Fitting a nanobody to the strands of a FeoA-like domain

Beta strands pose an awkward chemical problem for a binder. Their backbone groups accept hydrogen bonds only at the right distance and angle, while their side chains can place greasy and charged groups side by side. The site here, on the ferrous iron transporter FeoA-like domain-containing protein from Anaerocolumna, is mostly strand with a little loop, and it mixes valines and glycines with acidic and basic residues.

The target sequence, which may be one domain of the full protein, is: MSLALAGIGETRVIVDFTGKDEIKRHLQDMGFVKGESVKLLSENESGLILLVKGVRVAINKGLASKIMVA

The starting binder, a nanobody of 124 residues, is: QVQLQESGGGLVQAGGSLRLSCAASGRTGSLVLMGWFRQAPGKEREFVAAVIVSNGSTYYADSVKGRFTISRDNAKNTVFLQMNSLKPEDTAVYYCAGITEYRTSGGSDLEIYWGKGTQVTVSS

Structure prediction before any mutation:
């Protein structure tokens, strides 16, 4: 499912990316790699606050929709 | 709580094939994902393939798409990695991974279990 649909407090595993290769590379450069866990800490109008590798990362909903999780 | 045992590694010439197996035992009812990672000397462990327990969906690293196939035998809690068209760059220790989900007071967390690894060496 898309990370944009995850519930607050849920921990998920990144399993794939959708979209153009340039967007995939951008997400990977930010630390989103397949097999990594992510936790949704909060959500607002501007996007999502996530915990990835112990670090808080903010992304907008458009980018979050390109991250497939399980 | 979950034990994972890999088998099937070995030495193979480039262009060859190997099939890895991983058997899960213990508290396997909470598994949500099983998969494979690999680690070459001096490099970080990288994702190879995964299967989602609930629906059988599969996912692959770009570097192995079209060459590797992951499958699962639900009755035996066993996953397989069929590796075809092997390249020297595939040389690594291959680790089976199992992921369980548990509830917390404000959500959920994951526990990752690793096998001991099986060596795959692809000679040129």
């Amino acid at each position: 499912m898309s990370l944009a649909l995850a519930g607050i407090g849920e921990t998920r595993v990144i399993v794939d990316f959708t979209g153009k290769d340039e967007i995939k590379r951008h997400l990977q450069d930010m630390g989103f790699v397949k097999g990594e866990s992510v936790k949704l800490l909060s959500e607002n109008e501007s996007g999502l606050i996530l915990l990835v590798k112990g670090v808080r990362v903010a992304i907008n909903k458009g980018l979050a929709s390109k991250i497939m999780v399980a | 709580q979950v034990q994972l045992q890999e088998s099937g590694g070995g030495l193979v010439q480039a262009g060859g094939s190997l099939r890895l197996s991983c058997a899960a035992s213990g508290r396997t009812g909470s598994l949500v994902l099983m998969g494979w990672f690999r680690q070459a000397p001096g490099k970080e462990r990288e994702f190879v393939a995964a299967v989602i327990v609930s629906n059988g969906s599969t996912y692959y690293a770009d570097s192995v798409k079209g060459r590797f196939t992951i499958s699962r035998d639900n009755a035996k809690n066993t996953v397989f990695l069929q590796m075809n068209s092997l390249k020297p760059e595939d040389t690594a220790v291959y680790y089976c991974a199992g992921i369980t989900e548990y509830r917390t007071s404000g959500g959920s967390d994951l526990e990752i279990y690793w096998g001991k690894g099986t060596q795959v060496t692809v000679s040129s």

Residues are numbered sequentially along each chain, without an antibody numbering scheme. Plausible as they may look, all the structures and binding effects here are computed, and none is measured.

In the starting model, the binder's framework residues Phe37, Phe47, Tyr60 and Asp62 meet the target around Lys34 and Gly35. CDR2 rests against the target's Val15, Asp16 and Ala70, and CDR3 runs along the stretch from Gly9 to Val13. A script chooses the substitutions, and each design is compared with the best one so far, which we call the template.

What happens to binding when the nanobody carries Y59T/L110F? Tyr59 in CDR2 lies against the target's Val15 and Asp16, and Leu110 in CDR3 against Thr11 and Arg12. Binding probably deteriorates sharply. No reliable pose emerges, so there are no new contacts to inspect. Threonine may be too short or phenylalanine too bulky, but the pair cannot tell us which.

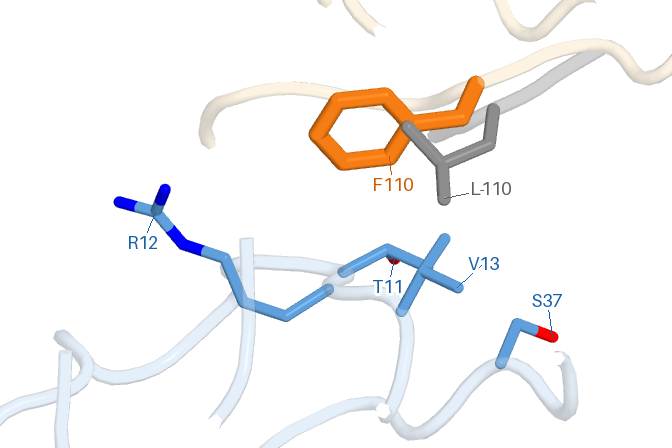
L110F overlaid on the template's pose near target Thr11, Arg12, Val13 and Ser37, with the old side chain gray, the new one orange and the target's residues blue. The close-ups each come from a single predicted structure, whose polar contacts are dashed; the text follows the consensus of the predictions, so the two can differ.

Up, down or flat: binding after G107R/L110Y? Gly107 in CDR3 only grazes the target's Gly9, and Leu110 sits on Thr11 and Arg12. Down, the prediction says, and by a lot. The model cannot place this binder with confidence. Both substitutions add bulk to a loop that runs close to the target, so crowding is a reasonable guess.

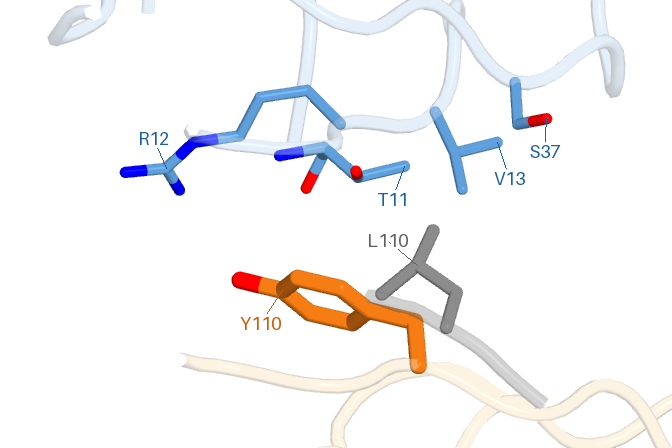
L110Y overlaid on the template's pose, with target Thr11, Arg12, Val13 and Ser37.

If the template acquired S108H, which way would binding move? Ser108 in CDR3 uses its backbone to hydrogen-bond with the backbone of the target's Gly9 and with Thr11. Steeply downward, most likely, and the pose becomes uncertain. Histidine has the same backbone groups as serine, which suggests that its ring keeps them from getting close enough to the target.

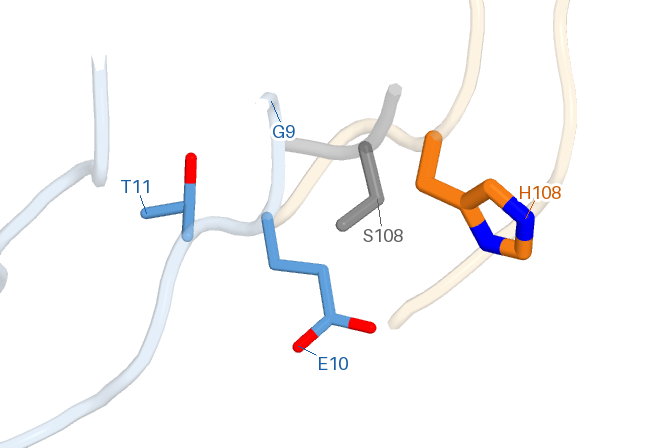
S108H overlaid on the template's pose, with target Gly9, Glu10 and Thr11.

What does Y59W/L110D do to binding? It replaces the tyrosine covering the target's Val15 and Asp16 and the leucine covering Thr11 and Arg12. Binding probably suffers badly, and no trustworthy complex is found. An aspartate near Arg12 sounds attractive, but it gives up a nonpolar surface and is costly to strip of water. The larger tryptophan could equally be responsible.

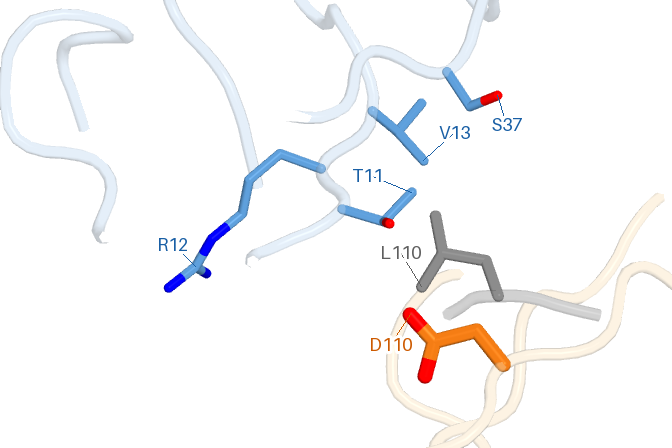
L110D overlaid on the template's pose, with target Thr11, Arg12, Val13 and Ser37.

Is binding up, down or flat after Y59P/D109A? Tyr59 leans on the target's Val15 and Asp16, while Asp109 in CDR3 just brushes Thr11. Far down, by prediction, with no dependable pose. Proline removes both the aromatic ring and a backbone NH, which could unsettle this part of CDR2, though the alanine may contribute too.

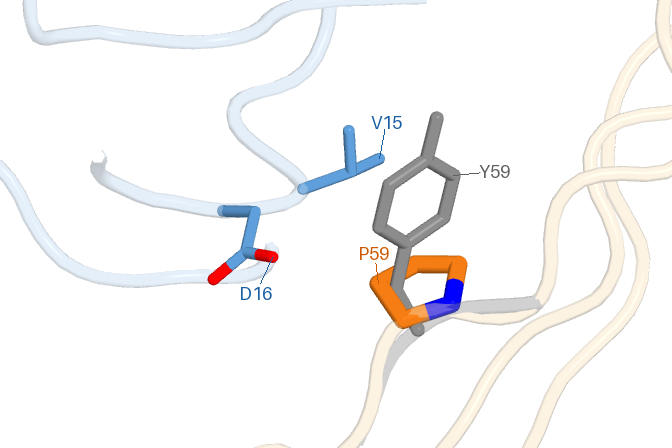
Y59P overlaid on the template's pose, with target Val15 and Asp16.

Suppose the template takes on R103Y: where does binding go? Arg103 in CDR3 has no lasting contact with the target. Downward, most likely, and the model loses confidence in the pose. The contacts do not explain this result.

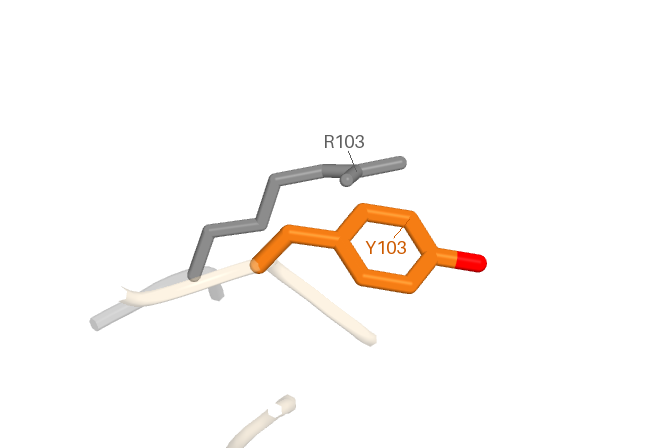
R103Y, with no target residue near enough to be drawn.

How does binding respond to I99Y/I112K? Both positions are in CDR3, where Ile99 rests on the target's Val13 and Ile112 makes no consistent contact. Binding probably improves greatly, and this design becomes the template. Tyr99 keeps the contact with Val13 and adds a hydrogen bond to the backbone of Gly35, which Lys112 only skims. Tyrosine seems well suited here, with a ring for the valine and a hydroxyl for the backbone beyond it, although neither substitution is tested alone.

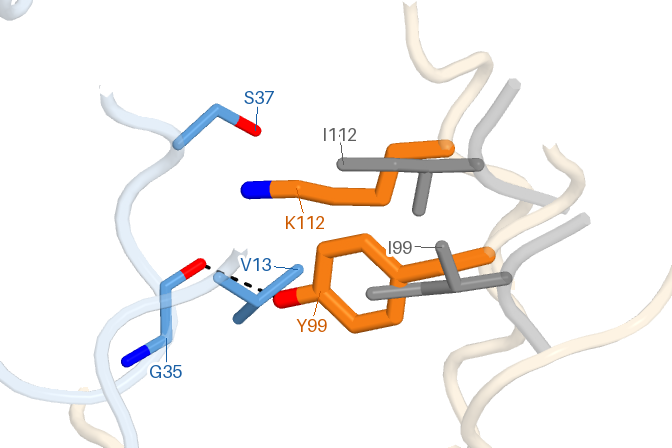
I99Y/I112K, with target Val13, Gly35 and Ser37.

Up, down or flat with G107P? The binder's Gly107 makes only glancing contact with the target's Gly9. Down, as modelled. Pro107 settles against Gly9 and Glu10, but its neighbor Ser108 loses backbone hydrogen bonds to Gly9 and Thr11. The rigid proline apparently bends the loop out of register, and the added packing does not make up for it.

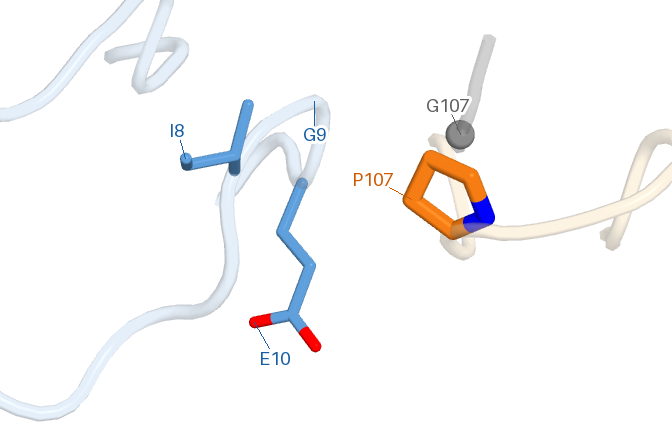
G107P, with target Ile8, Gly9 and Glu10.

Which direction would binding take if the template gained S108Y? Ser108 now pairs its backbone with those of the target's Gly9 and Thr11, and is further hydrogen-bonded to Thr11 through both its backbone and its hydroxyl. A long way downward, most likely. Tyr108 keeps only the backbone pairing with Thr11. As with histidine, a ring seems too large for a spot where a short side chain can reach back to the strand.

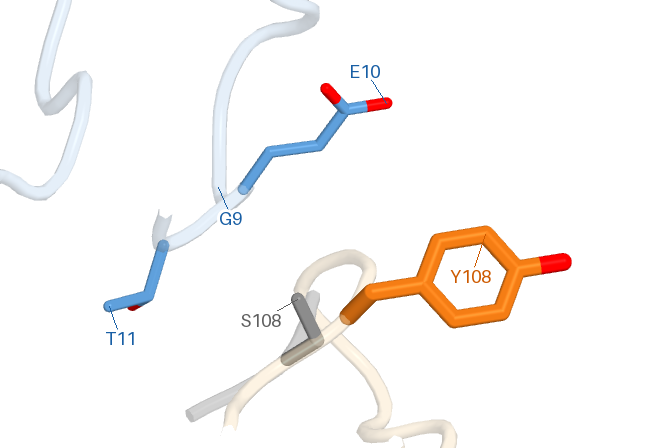
S108Y, with target Gly9, Glu10 and Thr11.

What happens when the binder carries T104Y? Thr104 in CDR3 has no regular partner on the target. Binding probably improves, and the substitution joins the template. Tyr104 hydrogen-bonds to the target's Lys39, and the binder's Asp109 now forms a salt bridge with that same lysine. The longer side chain plausibly spans a gap that threonine cannot, and may hold the lysine where the aspartate can meet it.

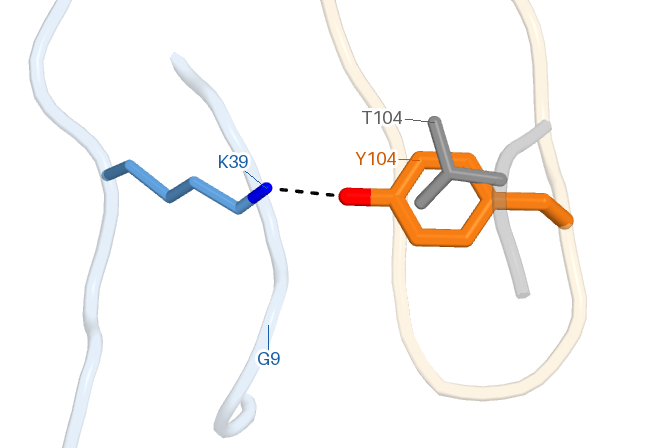
T104Y, with target Gly9 and Lys39.

Does binding go up, down or stay flat after D109F? Asp109 is the binder's salt-bridge partner for the target's Lys39. Down, in the prediction. Phe109 cannot replace the charge pair and hardly reaches Thr11. Elsewhere, the binder's Leu33 leaves Val13, and its Arg103 comes near the like-charged Arg12. Losing the acid may therefore let the surrounding loops shift as well.

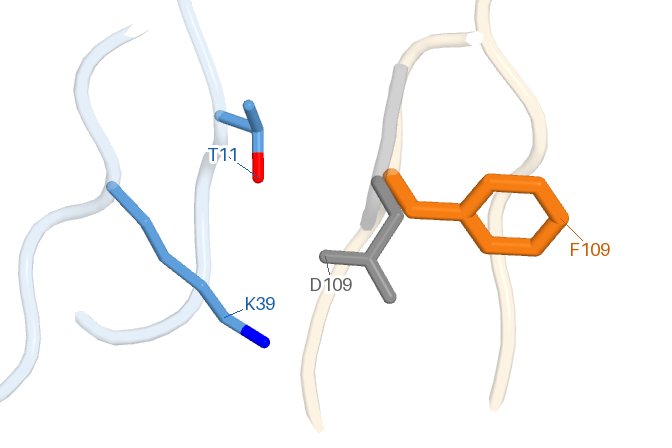
D109F, with target Thr11 and Lys39.

Were the template to acquire Y59L, how would binding move? In this template, Tyr59 lies on the target's Val15. Sharply downward, most likely. Leu59 still touches Val15, so the contacts alone do not account for the drop. Tyrosine's particular shape or its hydroxyl may matter, which would also fit the earlier designs with threonine, tryptophan and proline here.

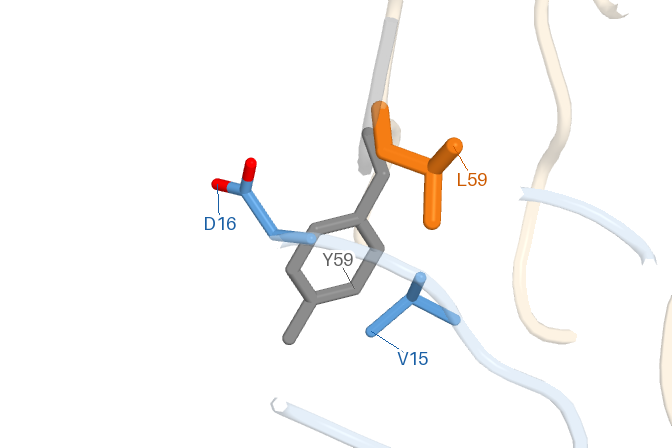
Y59L, with target Val15 and Asp16.

What becomes of binding with Y59L/L110N? Tyr59 contacts the target's Val15, and Leu110 contacts Thr11 and Arg12. Binding probably falls a long way. Leu59 stays on Val15, while Asn110 keeps Thr11 but loses Arg12. The binder's Arg103 gains a salt bridge with Glu10 but also nears Arg12, and Ser108 gains a backbone pairing with Thr11. Since Y59L alone already causes a large predicted loss, we learn little about the asparagine.

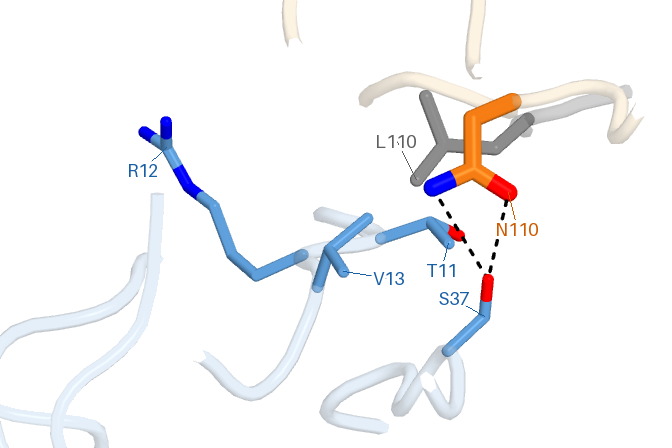
L110N, with target Thr11, Arg12, Val13 and Ser37.

Up, down or flat for L33Y/E101R? Leu33 in CDR1 sits on the target's Val13, and Glu101 in CDR3 has no stable contact. Up, by prediction, making this the new template. Tyr33 stays on Val13, and Arg101 hydrogen-bonds to the backbones of Thr11 and Ala70 despite lying near the target's positive Arg12. The binder also gains packing between Tyr99 and Ser37, while its Arg103 forms a salt bridge with Glu10 and its Ser108 hydrogen-bonds to that glutamate. Arginine's long reach to backbone oxygens is a plausible benefit, but the credit belongs to the pair.

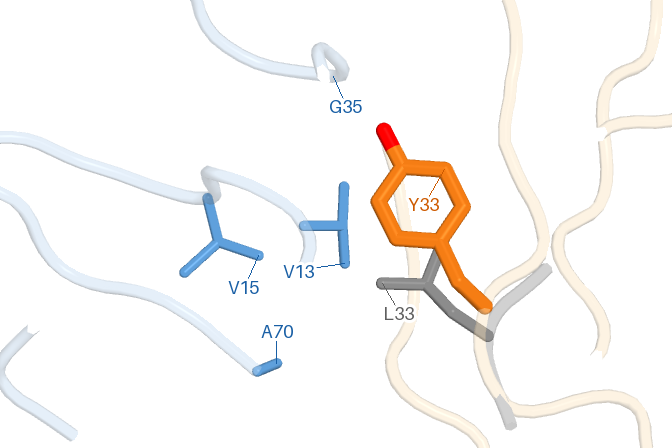
L33Y, with target Val13, Val15, Gly35 and Ala70.

Imagine the template with Y99W/S108N: which way does binding go? Tyr99 lies against the target's Val13 and Ser37 and bonds to the Gly35 backbone, while Ser108 hydrogen-bonds to Gly9, Glu10 and Thr11. Far downward, most likely. Trp99 retains only Val13, and Asn108 gives up the Glu10 hydrogen bond and the backbone pairing with Thr11. The binder's Tyr33 picks up Ala70, but Arg101 loses it, Arg103 loses Glu10, Tyr59 leaves Asp16, and Asp62 approaches that like-charged aspartate. The larger side chains seem to shift the whole fit.

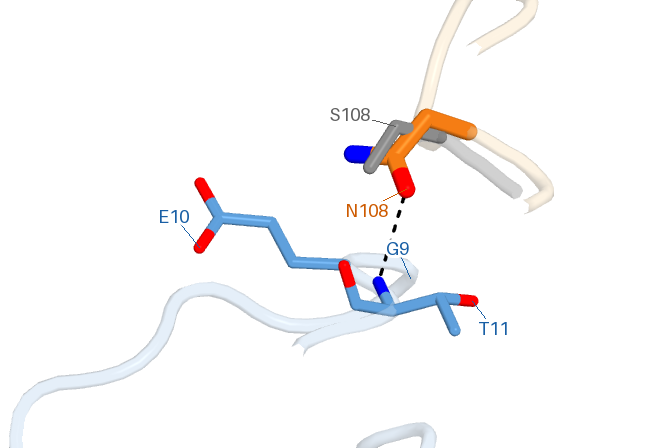
S108N, with target Gly9, Glu10 and Thr11.

What happens to binding under S108N/D109E? Ser108 is bonded to the target's Gly9, Glu10 and Thr11, and Asp109 hydrogen-bonds to Thr11 and pairs with Lys39. Binding probably deteriorates. Asn108 loses the same bonds as before, Glu109 misses Lys39 and only grazes Thr11, and the binder's Arg103 again parts from Glu10. Glutamate preserves the charge, so side-chain length appears to matter in this loop, though the two effects cannot be separated.

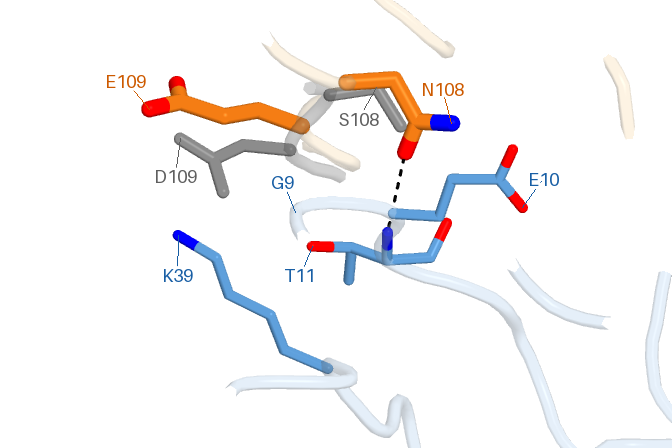
S108N/D109E, with target Gly9, Glu10, Thr11 and Lys39.

The best design overall carries L33Y/I99Y/E101R/T104Y/I112K. It is predicted to bind far better than the starting nanobody, and its interface is modelled with confidence.

Its sequence is: QVQLQESGGGLVQAGGSLRLSCAASGRTGSLVYMGWFRQAPGKEREFVAAVIVSNGSTYYADSVKGRFTISRDNAKNTVFLQMNSLKPEDTAVYYCAGYTRYRYSGGSDLEKYWGKGTQVTVSS

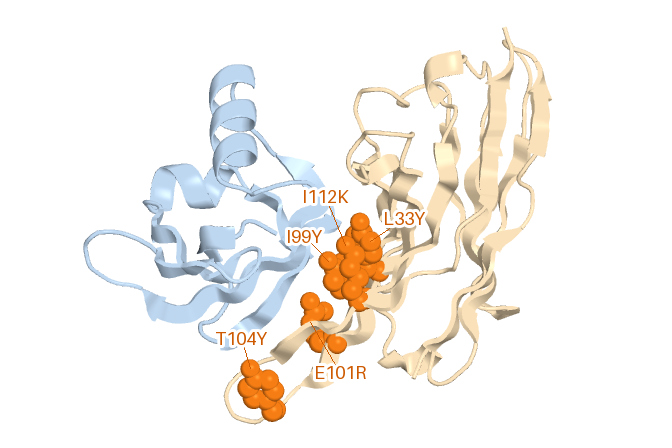
The final complex, with the target pale blue, the binder pale orange and the side chains that differ from the start as orange spheres.

The predictions favor a binder that follows the target's Gly9 to Thr11 backbone closely. That means a small serine at binder position 108, with a flexible glycine at 107. Around it they favor polar side chains of suitable reach: Tyr104 and Asp109 for the target's Lys39, Arg103 for Glu10, and Arg101 for the backbones of Thr11 and Ala70.

For the nonpolar surface, they favor the binder's Tyr59 over the target's Val15 and Asp16, and Tyr33 and Tyr99 over Val13, with Tyr99 also bonding to Gly35. Leu110 covers Thr11 to Val13 and is best left alone, although it is never changed in isolation. The binder's Phe37, Phe47 and Tyr60 hold the Lys34 and Gly35 region and its Ile52 covers Ala70, all of them untested. The changes to avoid, on these predictions, are rings at 108, proline at 107, loss of the short acid at 109, and replacement of Tyr59 or Arg103.